# Fitting a minibinder to an arginine-rich site

How does a small helical protein grip a surface made largely of loops and crowded with positive charge? Arginine and lysine invite salt bridges, but water competes for every charged group, and loops can be costly to hold still. That is the problem posed by this site on a DUF448 domain-containing protein from Actinomycetota.

The target sequence: MKERKAPVRTCVGCGTARDKRELVRVVRTPEGHVELDGSGKANGRGAYVCPSTDCFDAAAKRRRFTSALRVNLLEDDLERLRRDLEHLLEDRMATQGR

The starting binder, 80 residues long: SKEARIDALAEELWDMTEKEVDATLERYEAALLREGAPKAEVLSHLFAMGDAFLDGDADAFRRAVSGYVSYVDEFRRRNQ

Structure prediction before any mutation:
């Protein structure tokens, strides 16, 4: 098997391919829970989105999380995930001085 | 041998496209669920394979395939 360098993922919001470390992972666990995966190492099926609420909202509006994760996401789930994303982005800005 | 089966399966899957791997892993899931395997255990292994495949990490992928094969062998042994 041939090793591949720098794993690339596609944002489910805008469709841009980027290094997965530049994206935010949303994971569906084997138990069926959907959550943001800040480490990127959680066991589960992943969907990736740019670190912006614009890309998140685009993906949510077009049901791209539902199709990528193969799970029915309720509006309450999407609202929770959106809030978690906002907190993650705020934490990253505070840490980087932005 | 078990190692030969792991290597053969890993090489076959590694040469697939993402869509082909997804379809193949869905078939594995369906078959094991029909045999009575617990869904969370099955998905834990299949998700590890899928994630390592998308990462392009050949060593992680082979390890995930090894875990899957070992799981399936043990499950089927216990249910004979």
């Amino acid at each position: 098997m041939k090793e591949r360098k720098a794993p690339v993922r596609t944002c489910v919001g805008c469709g841009t391919a980027r290094d997965k470390r530049e994206l935010v992972r949303v994971v569906r666990t084997p138990e069926g829970h959907v959550e943001l995966d800040g480490s990127g190492k959680a066991n589960g099926r992943g969907a990736y989105v740019c670190p912006s609420t614009d890309c998140f909202d685009a993906a949510a509006k077009r049901r791209r999380f539902t199709s990528a994760l193969r799970v029915n996401l309720l509006e309450d789930d999407l609202e929770r995930l959106r809030r978690d994303l906002e907190h993650l982005l705020e934490d990253r800005m505070a840490t980087q001085g932005r | 041998s078990k190692e030969a089966r792991i290597d053969a399966l890993a090489e076959e899957l590694w040469d697939m496209t993402e869509k082909e791997v997804d379809a193949t892993l869905e078939r594995y899931e369906a078959a094991l669920l029909r045999e009575g395997a617990p869904k969370a255990e099955v998905l834990s292994h299949l998700f590890a394979m899928g994630d390592a495949f998308l990462d392009g990490d050949a060593d992680a992928f082979r390890r995930a395939v090894s875990g899957y094969v070992s799981y399936v062998d043990e499950f089927r042994r216990r249910n004979q």

Every effect on binding described here is inferred from computed structures of the complex and computed assessments of their interfaces, with nothing measured. Each trial makes one or two swaps in the parent sequence, meaning the best design so far.

## 1. A48->K

What happens when binder helix 3 takes on a positive charge through A48->K? The swap is predicted to strengthen binding. Alanine only grazes target N43, whereas the longer lysine rests against it. That extra reach may outweigh the cost of bringing another positive charge to a basic target. K48 joins the parent sequence.

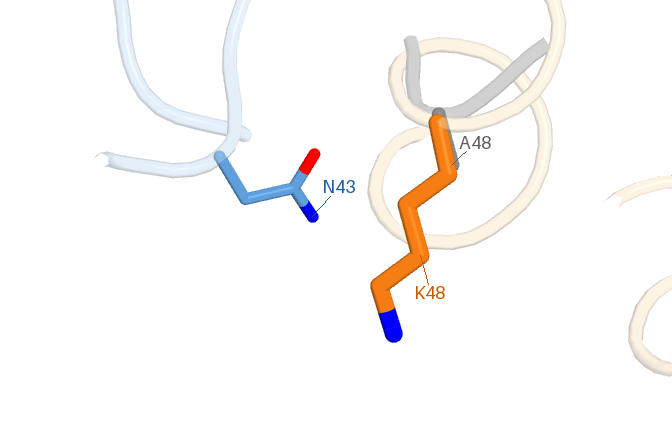
A48->K beside target N43, with the old side chain in gray, the new one in orange and the target in blue. Only one of the repeated predictions is pictured each time, with dashes for its possible hydrogen bonds; the description keeps to bonds found in a majority of the models.

## 2. E11->L and D22->P

How does the binder respond to E11->L in helix 1 together with D22->P in helix 2? Predicted affinity is far lower. In the parent sequence, E11 lies against target M1 and hydrogen-bonds to its backbone, while D22 forms a salt bridge with target R70. The variant cannot be placed reliably on the target. Leucine cannot supply that hydrogen bond, and proline removes a charge and tends to disrupt helices, so either could be responsible.

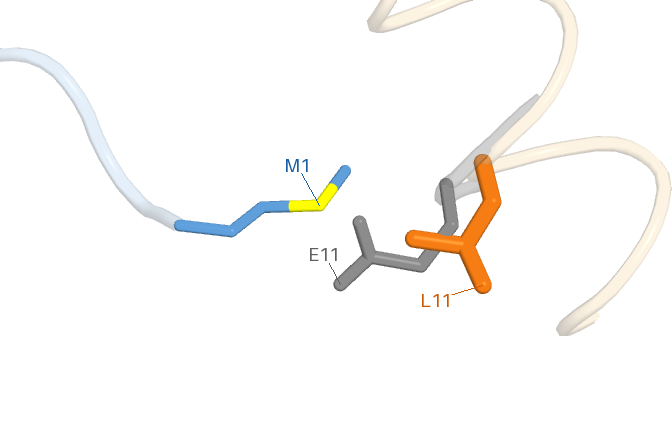
E11->L beside target M1.

## 3. D57->R

What comes of reversing a charge in the loop after binder helix 3, with D57->R? Computed binding goes down. D57 sits near the similarly charged target E3, but the arginine only brushes E3 and forms no salt bridge. Binder W14 also loses its backbone hydrogen bond to target R4. Relieving the repulsion apparently fails to repay the disturbance nearby.

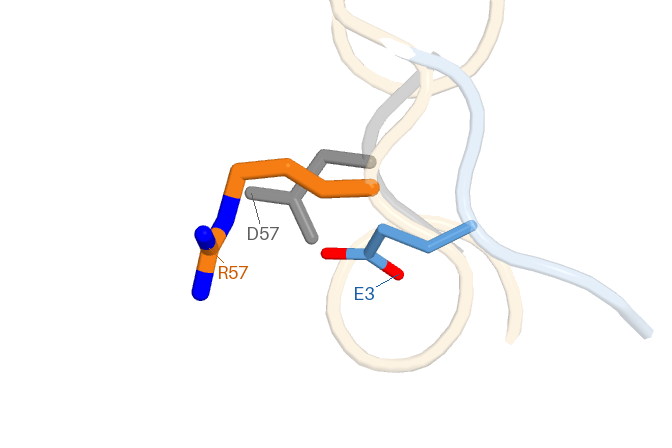
D57->R beside target E3.

## 4. L54->Y

How does an aromatic ring fare near the end of binder helix 3, with L54->Y? It is predicted to weaken binding severely. L54 hydrogen-bonds through its backbone to target R9, and with tyrosine no trustworthy bound arrangement emerges. Since tyrosine has the same backbone, the size or shape of its ring is the likely difficulty.

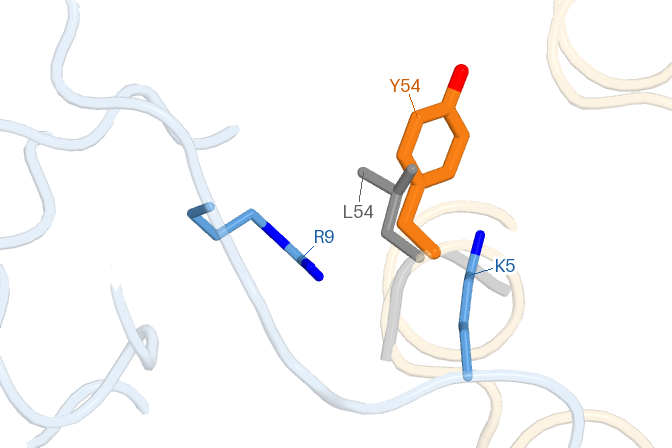
L54->Y with target K5 and R9.

## 5. F61->M

What if F61->M trades a ring in binder helix 4 for a flexible chain? Predicted affinity is lower. Both side chains lie against target M1, so the contacts alone do not explain the result. The rigid ring may offer M1 a better-defined surface.

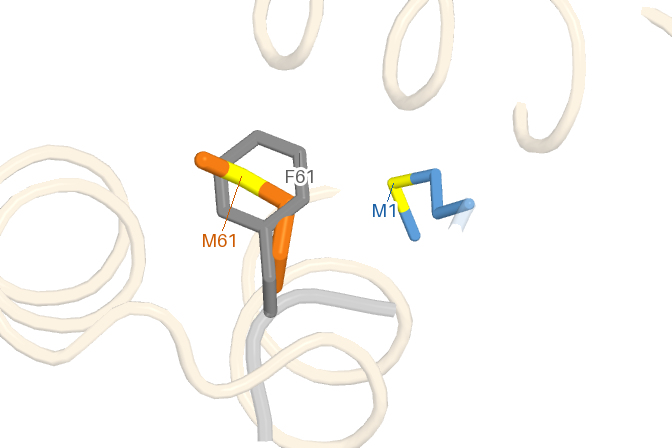
F61->M beside target M1.

## 6. A10->S and F53->L

Where does pairing A10->S in binder helix 1 with F53->L in helix 3 lead? Computed binding goes down sharply. A10 sits snugly against target M1, which serine hardly reaches. F53 leans on target R4 and hydrogen-bonds to it through the backbone, whereas leucine here keeps no consistent contact.

Binder E11 also loses its close fit with M1, and binder A58 its backbone hydrogen bond to target E3. Together, the swaps seem to loosen the hold on the target's N-terminal segment.

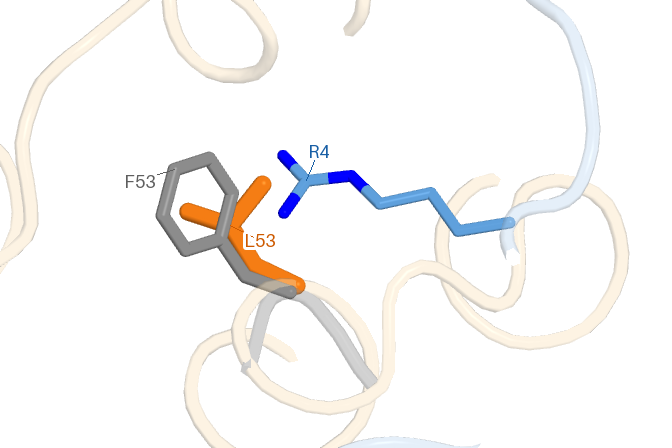
F53->L beside target R4.

## 7. F47->Y and F61->M

What follows when F47->Y in binder helix 3 accompanies F61->M in helix 4? The pair is predicted to diminish binding. Tyrosine covers target P30, G44 and R45 as phenylalanine does, and methionine still meets target M1. However, binder D22 loses its salt bridge to target R70, and binder F53 no longer rests on target R4. F61->M is unfavorable alone, so the tyrosine's own effect remains uncertain.

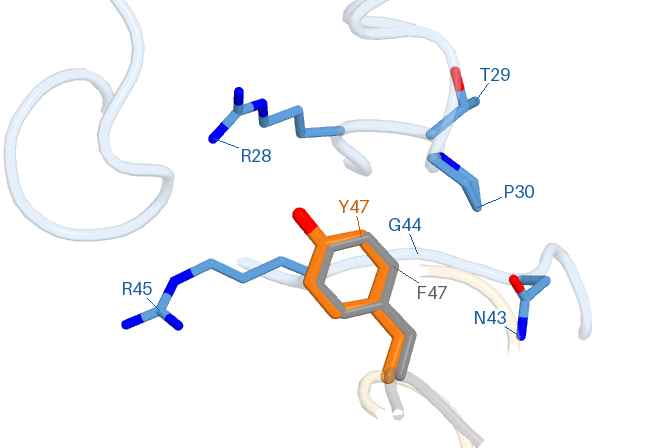
F47->Y among target residues including P30, G44 and R45.

## 8. F53->L

What does F53->L in binder helix 3 do by itself? Computed binding goes down. Leucine keeps the backbone hydrogen bond to target R4 but loses the ring's close contact with it. Binder E11 also lets go of target M1, and binder D22 of target R70.

A flat aromatic face suits arginine, which may explain the preference for phenylalanine. The milder loss than in trial 6 suggests that A10->S adds to the damage there.

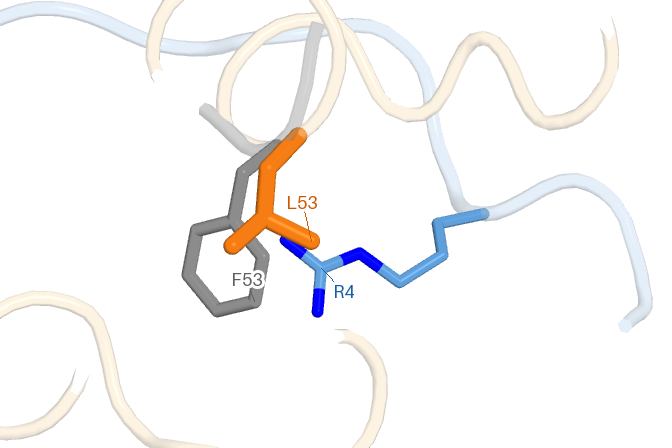
F53->L with target R4.

## 9. L43->F

How is a larger hydrophobic residue received earlier in binder helix 3, with L43->F? Predicted affinity is much lower. Leucine nestles against target P30, while the phenylalanine variant has no dependable placement. The ring may be too bulky or too rigid for this spot.

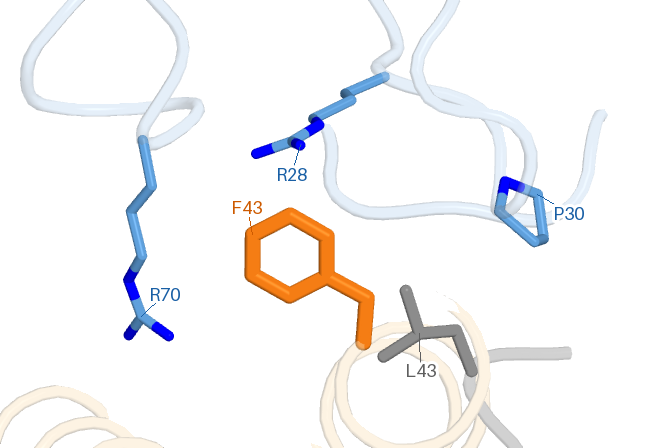
L43->F with target R28, P30 and R70.

## 10. G56->R

What happens when G56->R adds a long side chain to the loop between binder helices 3 and 4? The swap is predicted to weaken binding. Glycine makes a backbone-to-backbone hydrogen bond with target R4, whereas arginine finds no lasting partner. Binder A10 and E11 also lose hold of target M1. Glycine may allow a turn that arginine resists, and the added positive charge could repel R4.

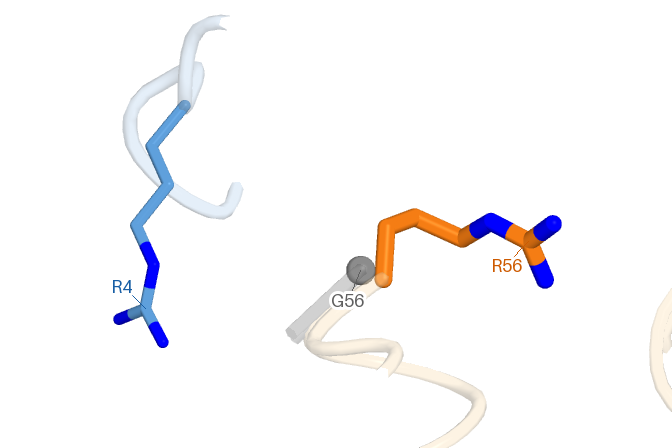
G56->R beside target R4.

## 11. E26->D

What is the effect of shortening an acid in binder helix 2, with E26->D? It is predicted to boost binding. Either acid forms a salt bridge with target R70, so the contacts leave the gain unexplained. Perhaps aspartate gives up less freedom of movement when it pairs. D26 is carried forward alongside K48.

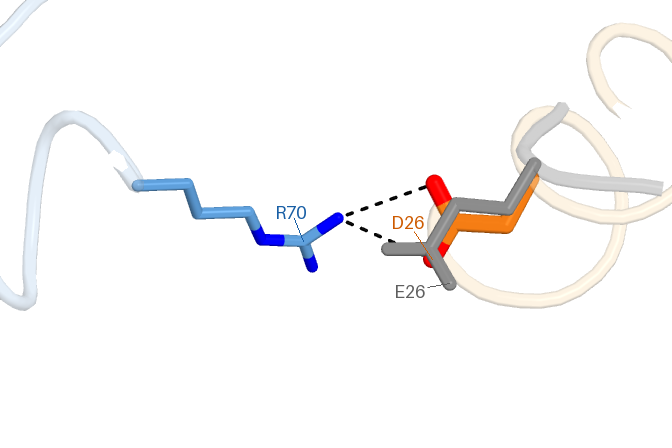
E26->D beside target R70.

## 12. L43->A and L54->A

What if both leucines in L43->A and L54->A are trimmed from binder helix 3? Computed binding goes down steeply. In the parent sequence, L43 meets target P30, while L54 lies along target R9 and hydrogen-bonds to it through the backbone. The variant yields no convincing complex. Lost hydrophobic surface is a plausible cause, though the two swaps cannot be separated.

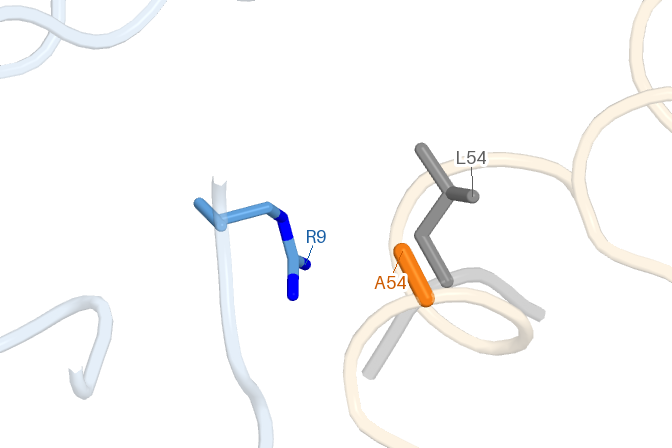
L54->A beside target R9.

## 13. L54->Q

How does a polar side chain of similar size serve in binder helix 3, with L54->Q? Predicted affinity is lower. Glutamine preserves both the backbone hydrogen bond and the close contact with target R9, leaving no obvious cause. Leucine may better support the helix or better match the hydrocarbon stretch of the arginine.

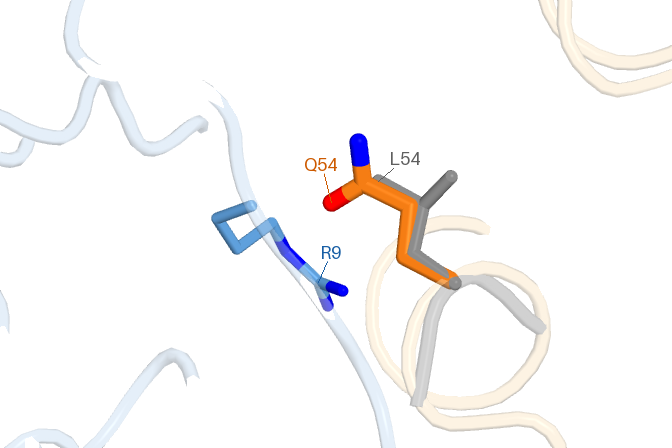
L54->Q beside target R9.

## 14. F47->L

What results when F47->L puts a branched chain in the middle of binder helix 3? This is predicted to diminish binding greatly. The phenylalanine spans target P30, G44 and R45, and with leucine the binder's position becomes uncertain. Hydrophobicity alone seems insufficient here, perhaps because leucine lacks the ring's reach and flat face.

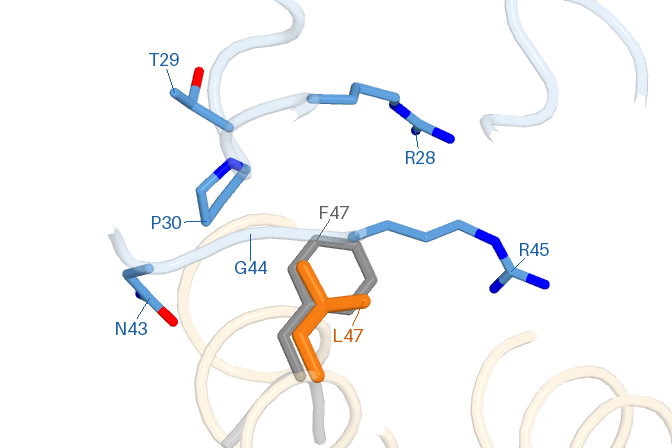
F47->L among target residues including P30, G44 and R45.

## 15. D22->E and D51->N

How do D22->E in binder helix 2 and D51->N in helix 3 work out together? Predicted affinity is higher. E22 keeps the salt bridges that D22 makes with target R45 and R70. Binder position 51 exchanges a salt bridge with target R25 for a hydrogen bond to the backbone of target G44.

Elsewhere, binder K39 is no longer near the like charge of target R28, although binder W14 loses its backbone hydrogen bond to target R4 and binder L54 its close fit with target R9. Glutamate's reach, asparagine's ability to donate a hydrogen bond or the eased repulsion could each contribute. Neither swap can claim the credit alone, and both enter the parent sequence.

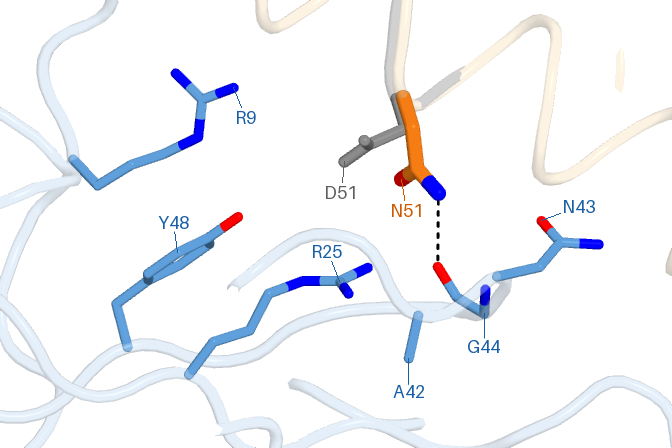
D51->N among target residues including R9, R25 and G44.

## 16. N51->T

What does N51->T bring to binder helix 3? Computed binding is essentially unchanged. Threonine gives up the hydrogen bond to target G44 and only skims target R9, R25 and G44, while binder A40 gains contact with target E31. These changes may offset each other. The parent sequence keeps N51.

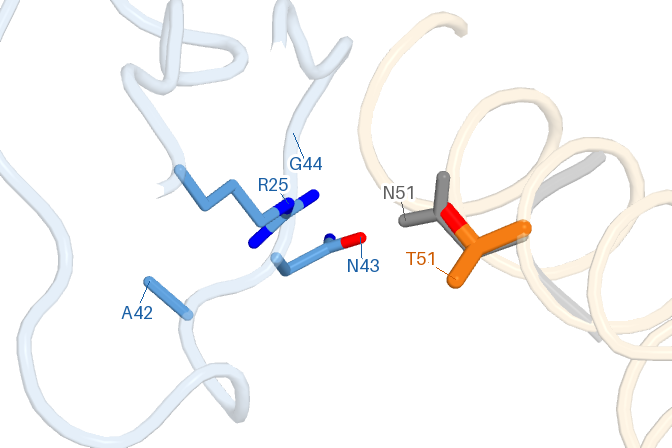
N51->T with target R25, A42, N43 and G44.

## 17. F47->D

What if F47->D places an acid in the middle of binder helix 3? The swap is predicted to weaken binding. Aspartate forms a salt bridge with target R28 and stays against target G44, but loses the ring's contacts with target P30 and R45. Binder A40 gains contact with target E31. The new charge pair may partly replace the ring, which would fit the larger loss with leucine, although that trial uses an earlier parent sequence.

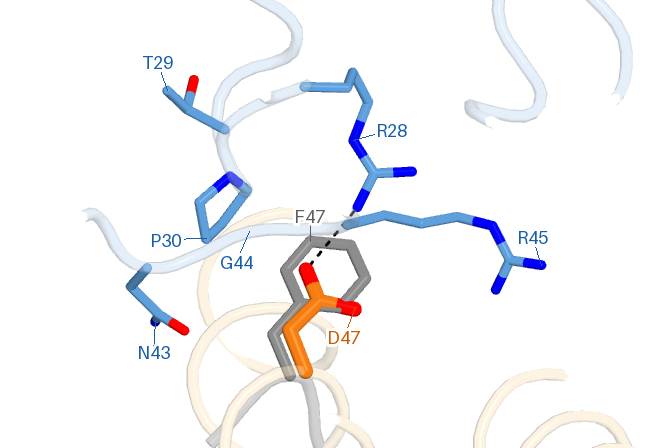
F47->D among target residues including R28, P30, G44 and R45.

## 18. L54->E and A58->E

What do two added acids do, with L54->E in binder helix 3 and A58->E in helix 4? Predicted affinity is far lower. E54 retains the backbone hydrogen bond to target R9 and adds a salt bridge. E58, however, has no stable partner, whereas alanine touches target M1 and hydrogen-bonds through its backbone to target E3.

Binder A10, E11 and W14 also lose their close fit around M1. A large charged group may disrupt that pocket, but E54 could share the blame, since polar glutamine is unfavorable at the same position.

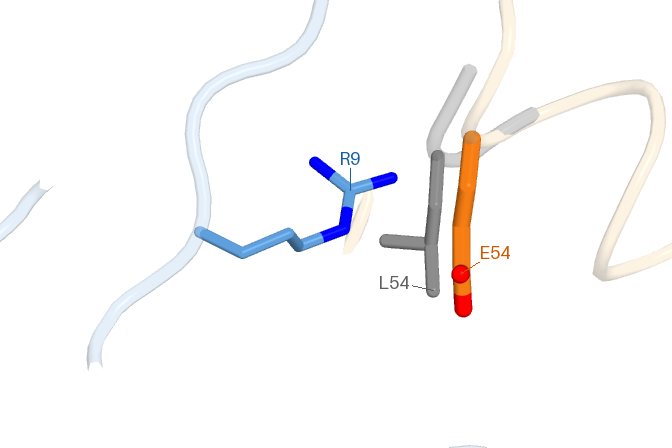
L54->E beside target R9.

## What the predictions favor

The best design comes from trial 15 and carries D22->E, E26->D, A48->K and D51->N. Its predicted affinity is far higher than that of the starting binder, and its interface is modelled with confidence.

The final sequence: SKEARIDALAEELWDMTEKEVEATLDRYEAALLREGAPKAEVLSHLFKMGNAFLDGDADAFRRAVSGYVSYVDEFRRRNQ

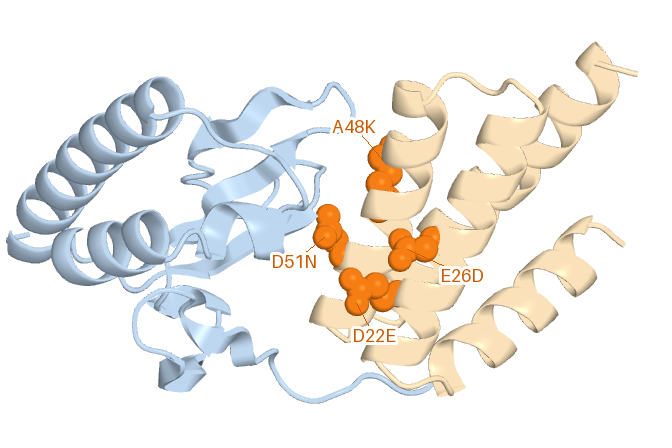
The final complex, with the target in pale blue, the binder in pale orange and the side chains that differ from the start as orange spheres.

The predictions favor a largely nonpolar cradle for target M1, built around binder A10, E11, W14, A58 and F61. Beside it, they prefer an aromatic F53 and a glycine at 56 to hold target R4. Along binder helix 3, shape appears to matter: leucine at 43 for target P30, phenylalanine at 47 across target P30, G44 and R45, and leucine at 54 beside target R9.

Polar residues complete the modelled interface. Binder E22 pairs with target R45 and R70, binder D26 with R70, and binder D55 with target R9 and K20. Binder S44 and the long K48 meet target N43, while binder position 51 accepts either asparagine or threonine.

The predictions discourage aromatic rings in place of the leucines at 43 and 54, loss of the rings at 47, 53 and 61, and arginine in the binder loop at 56 or 57. Even on this basic target, they favor preserving a close nonpolar fit over trading it for a new salt bridge.